# Edits to an antibody Fv against a HigA2-like protein

The target was a viral HigA2-like helix-turn-helix domain-containing protein.

Target sequence: MHKSKLNISDTLRSEIKQQETTTRKLASDVGLHQPQISKVLTGTNYQIDTLIKVLDGLGLEIQLTKKGGE

Starting Fv, numbered sequentially along each chain: VH: QITLKESGPTLVKPTQTLTLTCSFSGFSLSLTPLYDGWIRQPPGKALEWLALIAADGTKSHTTSLKTRLTISKDTSKNQVVLTMTNMDPVDTATYYCARSEYGPGDEDNEEEIWGQGTTVTVSS VL: ELVLTQPPSVSAAPGQKVTISCSGSSSNTEDYDISWYQQLPGTAPKLLIYDDDKRPSGIPDRFSGSKSGTSATLGITGLQTGDEADYYCGTFDFIRLEYVFGGGTELTVL

Folding the sequences together gives this model.
């Protein structure tokens, strides 16, 4: 399992809990099905467009950083 | 198709540590695992969820037993391991492992595969 | 903390219809997807219903599920003696990564 996938799923689960929303409400708000949300939240294989929709629904965005200094 | 099988001791003494292994064999080309878990059932009683490990490696344990439970996954051996410390006669139960899987992409078909279970007796 | 409550037992004659209820403790139970399991004597549980009302491949349509508010229902029509088993509802919280089972219902076919 990639560290990046774990970081994403852990962040998303924490944010949903903090916003006091549910997976069912989030799926409805962003036009996704339950299996699509479940795959993102468990870090299973999912399409990047699915992740982007979930991020938009939670008011989040991705920033890419280089590993290390060099 | 995937098959799950629990293995470990069938008799342990009070205070001992129980280690159970769930071995996966076969494969599914069309389904993606979401999480693997352990469930127990004392004789004549209800199912009780114990712990799980999600595809991202995140672990969760039932609150009442959290300090006694450890779950881990060895992907090289295709195994999920449960360790439960300080066993007591009330922990006598059948222990099951299970895997939840979903279809690829936008498919919403779900499958759940259970092992046959292994009975663990805790007695002096 | 979510608790799922089921009646301890139900019974009906062969050929009849029976329903088994699964009631959530208050708050956000309606936001959870309910699964139903059949456990025949001496066997592991088998998934009958997921996502409130969907059947996995191989489950006959005489098994049905529904949910309204905080209560879910498993329906079984055309009862057969082979349906005599324990039935559990359950749900997975994908945010907390926690699973909850109901207390189980023993179905007797008389």
């Amino acid at each position: 399992m990639h560290k990046s996938k774990l970081n994403i799923s852990d962040t998303l689960r924490s944010e949903i809990k903090q916003q006091e929303t549910t997976t069912r409400k989030l799926a409805s708000d962003v036009g996704l099905h339950q299996p699509q949300i479940s795959k993102v939240l468990t870090g299973t294989n999912y399409q990047i467009d699915t992740l982007i929709k979930v991020l938009d629904g939670l008011g989040l965005e991705i920033q890419l950083t280089k590993k290390g200094g060099e | 198709q995937i098959t799950l099988k629990e293995s470990g001791p069938t008799l342990v003494k009070p205070t001992q540590t129980l280690t159970l292994t769930c071995s996966f064999s076969g494969f599914s080309l069309s389904l993606t695992p979401l999480y693997d878990g352990w469930i127990r059932q004392p004789p004549g009683k209800a199912l009780e969820w114990l712990a799980l490990i999600a595809a991202d490696g995140t672990k969760s344990h039932t609150t009442s037993l959290k300090t006694r439970l450890t779950i881990s996954k060895d992907t090289s051996k295709n195994q999920v391991v449960l360790t439960m410390t300080n066993m007591d006669p009330v922990d006598t139960a059948t222990y099951y492992c299970a895997r939840s899987e979903y279809g690829p992409g936008d498919e919403d078909n779900e499958e759940e595969i259970w092992g046959q279970g292994t009975t663990v007796t805790v007695s002096s | 903390e979510l608790v799922l409550t089921q009646p301890p037992s139900v019974s009906a004659a062969p050929g009849q219809k029976v329903t088994i209820s699964c009631s959530g403790s208050s708050s956000n139970t309606e936001d959870y997807d309910i699964s139903w399991y059949q456990q025949l004597p001496g066997t592991a549980p088998k998934l009958l219903i997921y996502d409130d009302d969907k059947r996995p491949s191989g489950i006959p349509d005489r098994f049905s599920g529904s949910k309204s508010g905080t209560s879910a229902t498993l329906g079984i029509t055309g009862l057969q003696t082979g349906d005599e088993a324990d039935y559990y509802c359950g749900t997975f919280d994908f945010i907390r990564l926690e699973y909850v089972f109901g207390g189980g219902t023993e179905l007797t076919v008389l």

All structures and binding effects were predicted by computation, not measured.

Design 1. Heavy-chain Pro33His + Asp106Thr changed CDR-H1 and CDR-H3. The starting Fv had no reliable placement on the target, so neither original residue had assignable contacts. The pair scored below the start, which remained the current lead. The variant's placement was also uncertain, leaving the result unexplained.

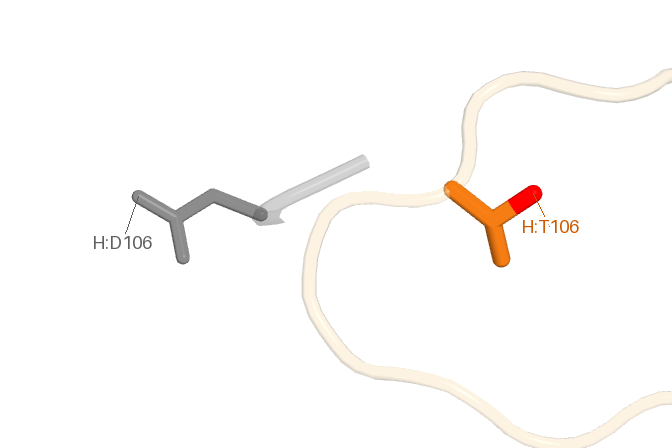
Heavy-chain Asp106Thr is overlaid on the variant's pose, with the old side chain gray and the new one orange; target residues, blue in close-ups, are too distant to appear. Only one of the repeated predictions is pictured each time, with dashes for its possible hydrogen bonds; some don't hold up in repeat predictions, and the text doesn't count them.

Design 2. Heavy-chain Pro104Trp put a large aromatic side chain into CDR-H3, replacing a proline whose contacts were unknown. The design ranked lower than the current lead. No dependable pose emerged to show why.

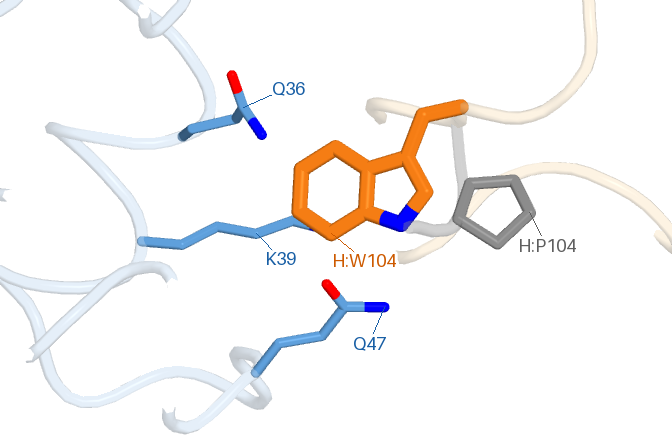
Heavy-chain Pro104Trp is overlaid on the variant's pose, with target Gln36, Lys39 and Gln47.

Design 3. Heavy-chain Asp56Ala removed a CDR-H2 carboxylate, again with no assignable partners. The edit was predicted to boost binding and was carried forward. The complex now had a defined pose, in which Ala56 lay against target Lys5 and Gly43 and formed a backbone-to-backbone hydrogen bond with target Thr42. A small, neutral side chain probably allowed a close approach to the end of this target helix, where aspartate would have been costly to shield from water.

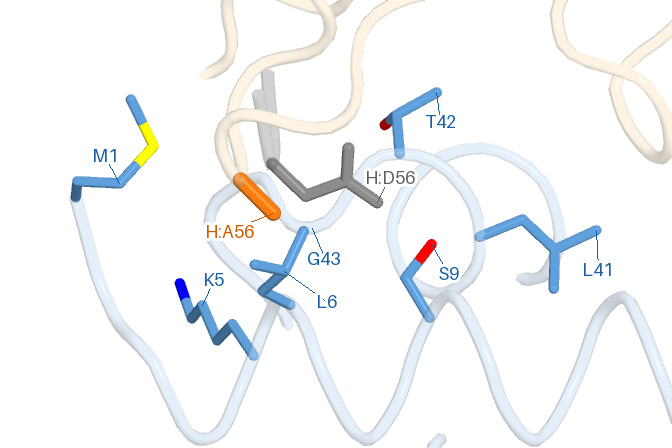
Heavy-chain Asp56Ala is shown with nearby target residues, including Lys5, Thr42 and Gly43.

Design 4. Light-chain Ile95Val shortened a CDR-L3 residue that nestled against target Ile16, Lys17 and Thr23 and made a backbone hydrogen bond to target Arg13. It scored far below the current lead. The Fv could no longer be placed reliably, suggesting that isoleucine's extra carbon was needed to fill this patch.

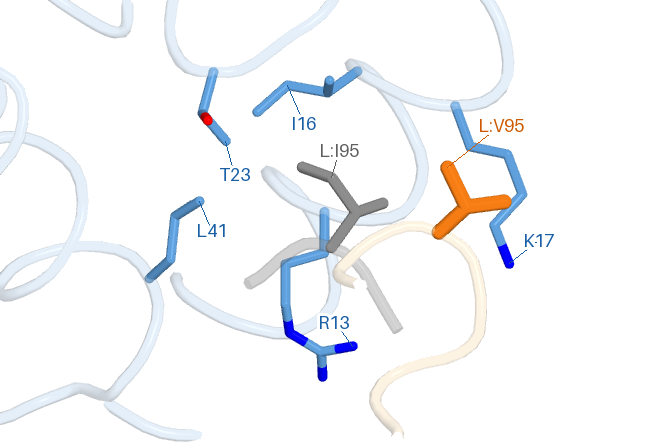
Light-chain Ile95Val is overlaid on the earlier pose, with target Arg13, Ile16, Lys17, Thr23 and Leu41.

Design 5. Light-chain Asp31Ser replaced a CDR-L1 aspartate that rested on target Thr22. The edit was predicted to diminish binding sharply. The pose became uncertain. Serine may have given up both the Thr22 contact and a favorable negative charge near target Arg24.

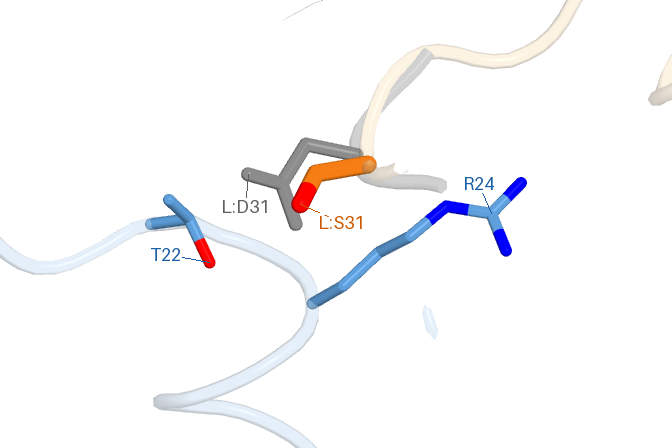
Light-chain Asp31Ser is overlaid on the earlier pose, with target Thr22 and Arg24.

Design 6. Heavy-chain Thr32Asn + light-chain Asp52Lys altered a CDR-H1 contact with target Thr44 and a CDR-L2 salt bridge with target Arg24, respectively. The combination ranked far lower than the current lead. It yielded no trustworthy pose. Placing lysine beside arginine plausibly turned attraction into repulsion, although the effects of the two edits could not be separated.

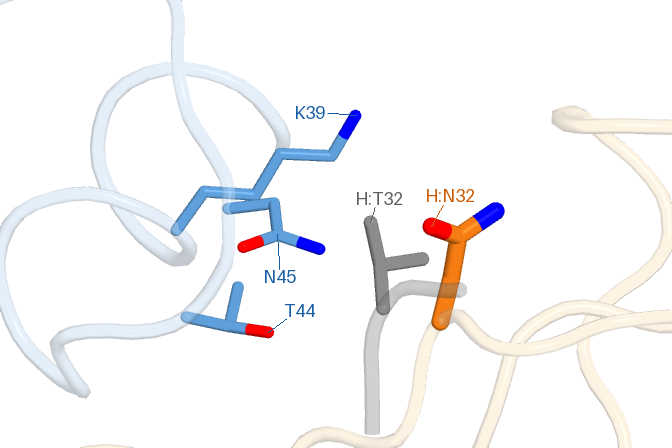
Heavy-chain Thr32Asn is overlaid on the earlier pose, with target Lys39, Thr44 and Asn45.

Design 7. Heavy-chain Ala55Gln lengthened a CDR-H2 residue that touched target Thr44 and shared a backbone hydrogen bond with target Thr42. By the score, it was inferior to the current lead. Glutamine kept both interactions and also reached target Gly43, so the contacts did not explain the decline. Confining a flexible, polar side chain may have cost more than it returned.

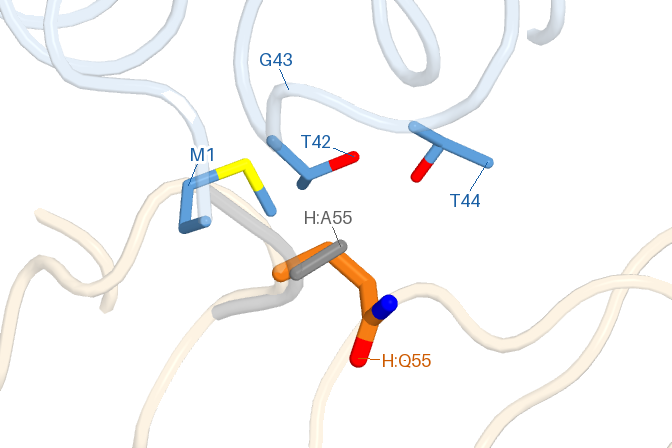
Heavy-chain Ala55Gln is shown with target Met1, Thr42, Gly43 and Thr44.

Design 8. Heavy-chain Ala54Thr + Thr58Ser changed two CDR-H2 residues: Ala54 lay against target Thr42, while Thr58 only grazed target Leu6, Ser9, Asp10 and Arg13. The design scored above the current lead, and both edits were retained. Thr54 kept the Thr42 contact, and Ser58 hydrogen-bonded to Asp10 and Arg13. Elsewhere, heavy-chain Lys73 met target Met1, and light-chain Asp33 gained a hydrogen bond to target Gln34. Without threonine's methyl group, the serine hydroxyl may have turned more easily toward the charged helix face, but neither edit was tested alone.

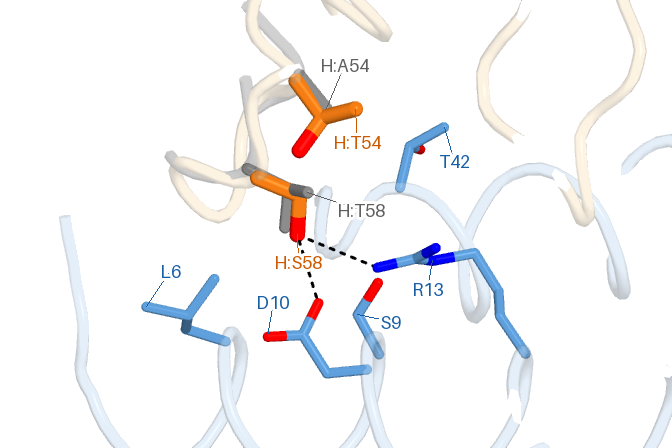
Heavy-chain Ala54Thr + Thr58Ser is shown with target Leu6, Ser9, Asp10, Arg13 and Thr42.

Design 9. Light-chain Leu97Trp enlarged a CDR-L3 residue that leaned on target Arg13. The variant was markedly inferior by the score. Its placement was unresolved, possibly because the rigid indole could not fit beside an arginine that also engaged heavy-chain Ser58.

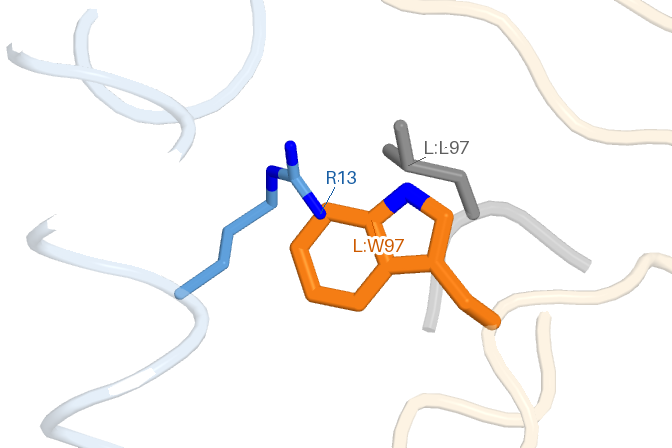
Light-chain Leu97Trp is overlaid on the earlier pose, with target Arg13.

Design 10. Light-chain Phe94Thr removed a CDR-L3 aromatic ring that covered target Ser38 and Thr42. It ranked far lower than the current lead. Threonine reached only Ser38. In addition, heavy-chain Thr32 lost contact with target Lys39 and Thr44, and heavy-chain Ala56 with target Lys5. The ring therefore appeared both to span a helical turn and to help seat the heavy chain.

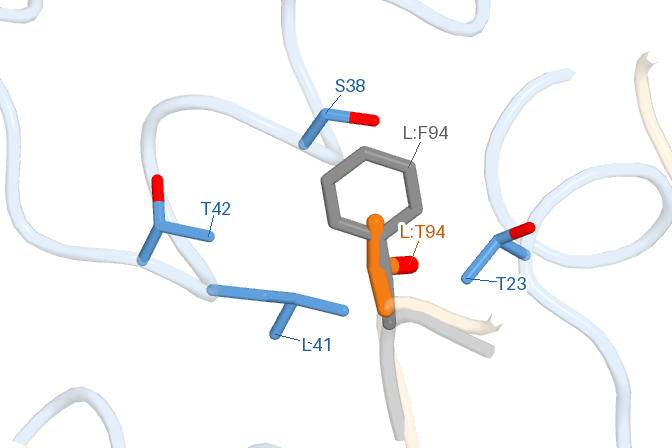
Light-chain Phe94Thr is shown with target Thr23, Ser38, Leu41 and Thr42.

Design 11. Heavy-chain Gly57Asp added a charge in CDR-H2, where glycine brushed target Met1 and Leu6. The design scored about level with the current lead and was not adopted. Aspartate made only a glancing contact with Leu6, and heavy-chain Lys73 parted from target Met1. These peripheral contacts seemed to matter little.

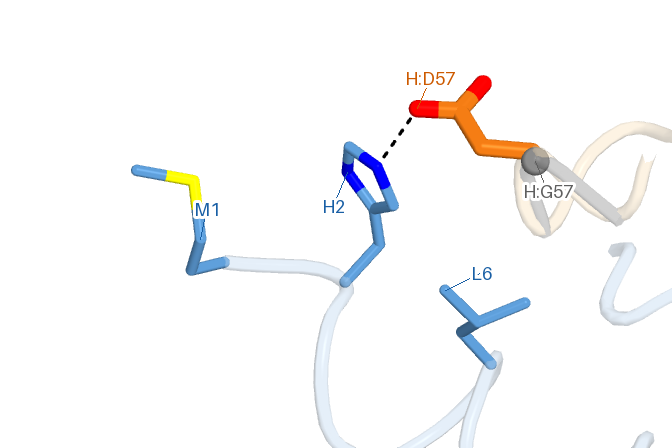
Heavy-chain Gly57Asp is shown with target Met1, His2 and Leu6.

Design 12. Light-chain Ile95Thr placed a smaller, polar residue where isoleucine contacted target Ile16, Lys17 and Thr23 and made its backbone hydrogen bond to target Arg13. Binding was predicted to diminish greatly. No reliable pose remained. Threonine preserved the branched shape, so the site probably required nonpolar bulk as well.

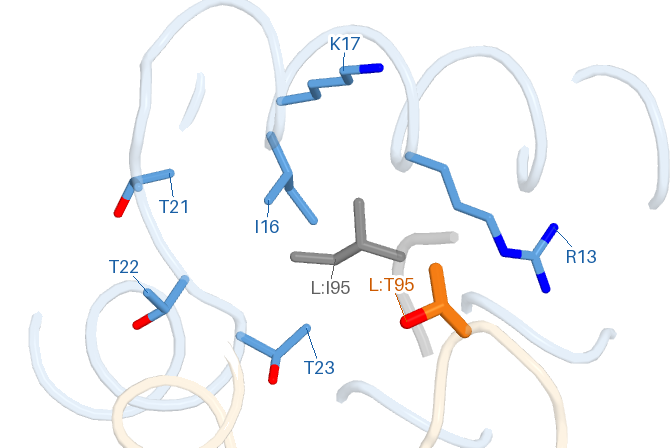
Light-chain Ile95Thr is shown with nearby target residues, including Arg13, Ile16, Lys17 and Thr23.

Design 13. Light-chain Tyr32Leu replaced a CDR-L1 tyrosine in marginal contact with target Arg24. This design ranked higher and became the current lead. Leucine's contact with Arg24 was likewise marginal, and light-chain Ile95 lost its backbone hydrogen bond to target Arg13. The contacts offered no explanation for the gain.

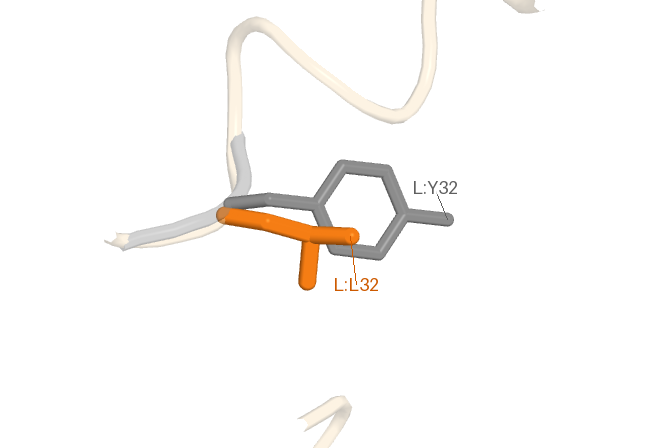
Light-chain Tyr32Leu is shown, with no target residue near enough to draw.

Design 14. Heavy-chain Leu31Gly + light-chain Ile95Val trimmed two side chains. Leu31, in CDR-H1, had no persistent target contact, whereas Ile95 now touched target Ile16, Lys17, Thr22 and Thr23. The pair scored far below the current lead. The pose was lost, as it had been with valine in design 4, and glycine may also have loosened CDR-H1.

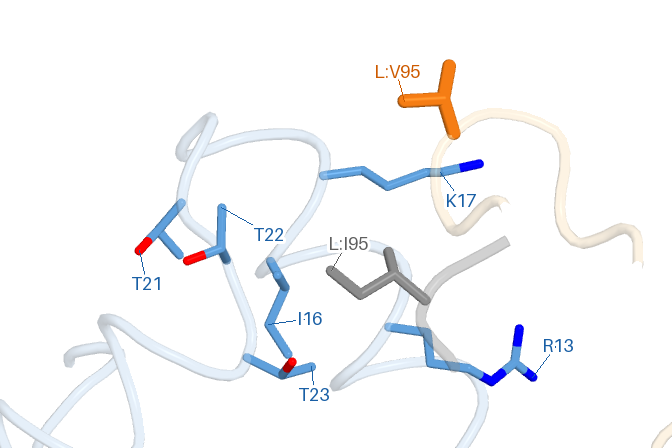
Light-chain Ile95Val is overlaid on the earlier pose, with target residues including Ile16, Lys17, Thr22 and Thr23.

Design 15. Heavy-chain Ser60Gly removed a CDR-H2 side chain that had no consistent partner on the target. The result was inferior to the current lead by the score. Glycine also lacked a partner. Heavy-chain Asp108 gained contact with target Pro35 and light-chain Ile95 recovered its hydrogen bond to target Arg13, but heavy-chain Ala56 separated from target Gly43. Added flexibility may have unsettled CDR-H2 enough to outweigh the new interactions.

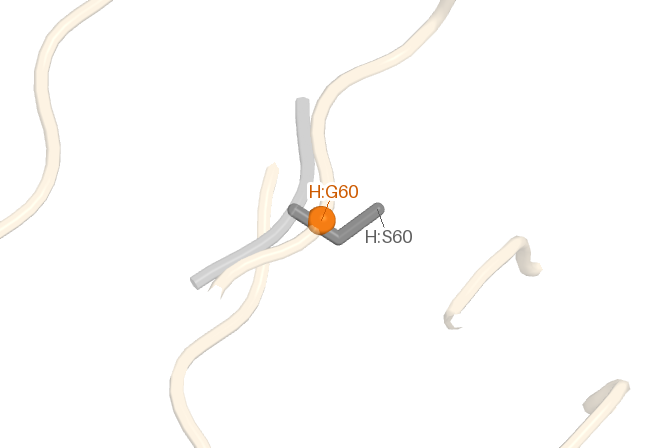
Heavy-chain Ser60Gly is shown, with no target residue within drawing range.

Design 16. Light-chain Ile95Val was applied alone to the current lead, whose isoleucine lay against target Ile16, Lys17, Thr22 and Thr23. It ranked lower. This time a pose persisted, with valine retaining Ile16 and Lys17 but missing both threonines. Isoleucine's length thus appeared to bridge the target helix and the segment following it. The larger decline in design 14 suggested that heavy-chain Leu31Gly had added a penalty there.

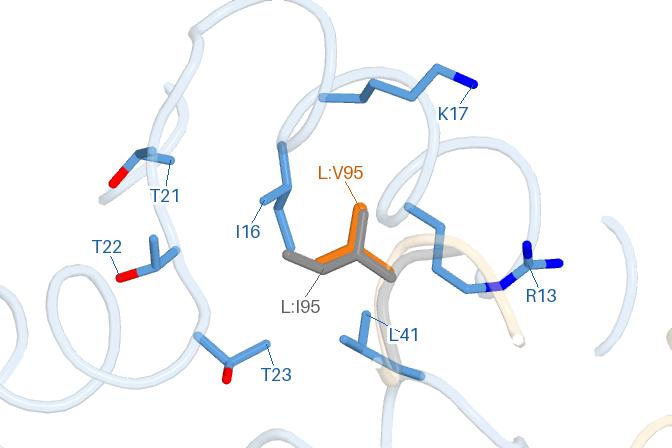
Light-chain Ile95Val is shown with nearby target residues, including Ile16, Lys17, Thr22 and Thr23.

Design 13 was the best overall, carrying heavy-chain Ala54Thr + Asp56Ala + Thr58Ser and light-chain Tyr32Leu. It scored far above the start, and its interface was predicted with moderate confidence.

Final Fv: VH: QITLKESGPTLVKPTQTLTLTCSFSGFSLSLTPLYDGWIRQPPGKALEWLALITAAGSKSHTTSLKTRLTISKDTSKNQVVLTMTNMDPVDTATYYCARSEYGPGDEDNEEEIWGQGTTVTVSS VL: ELVLTQPPSVSAAPGQKVTISCSGSSSNTEDLDISWYQQLPGTAPKLLIYDDDKRPSGIPDRFSGSKSGTSATLGITGLQTGDEADYYCGTFDFIRLEYVFGGGTELTVL

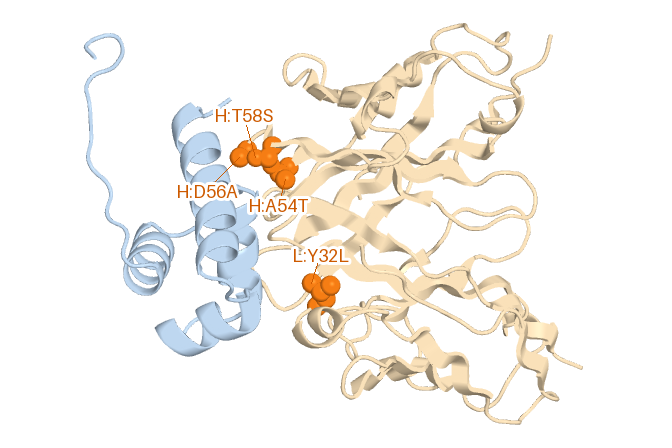
The final complex is shown with the target pale blue, the Fv pale orange and the side chains that differ from the start as orange spheres.

The predictions favored a compact CDR-H2 against target Thr42, Gly43 and Thr44. Alanine suited heavy-chain positions 55 and 56, whose backbones bonded to Thr42. Heavy-chain Thr54 and Ser58 were favored as a pair, with the serine hydroxyl engaging target Asp10 and Arg13. In the final model, heavy-chain Thr32, Pro33 and Leu34 gathered around target Thr44, while heavy-chain Tyr102 and Glu107 covered target Pro35 and Lys39, the glutamate forming a salt bridge with the lysine.

On the light chain, the predictions favored closely fitted hydrophobic residues in CDR-L3: Phe94 over target Ser38 and Thr42, Ile95 across target Ile16, Lys17, Thr22 and Thr23, and Leu97 beside target Arg13. Acidic residues appeared to suit target Arg24, which formed salt bridges with light-chain Asp33 and Asp52 and a backbone hydrogen bond with light-chain Asp31. Leucine was preferred to tyrosine at light-chain position 32. The predictions argued against shrinking light-chain residues 94 or 95, enlarging light-chain residue 97, removing negative charge near target Arg24, or putting larger polar residues at heavy-chain positions 55 and 56. They also disfavored glycine at heavy-chain position 60, and probably 31, even though neither position steadily touched the target.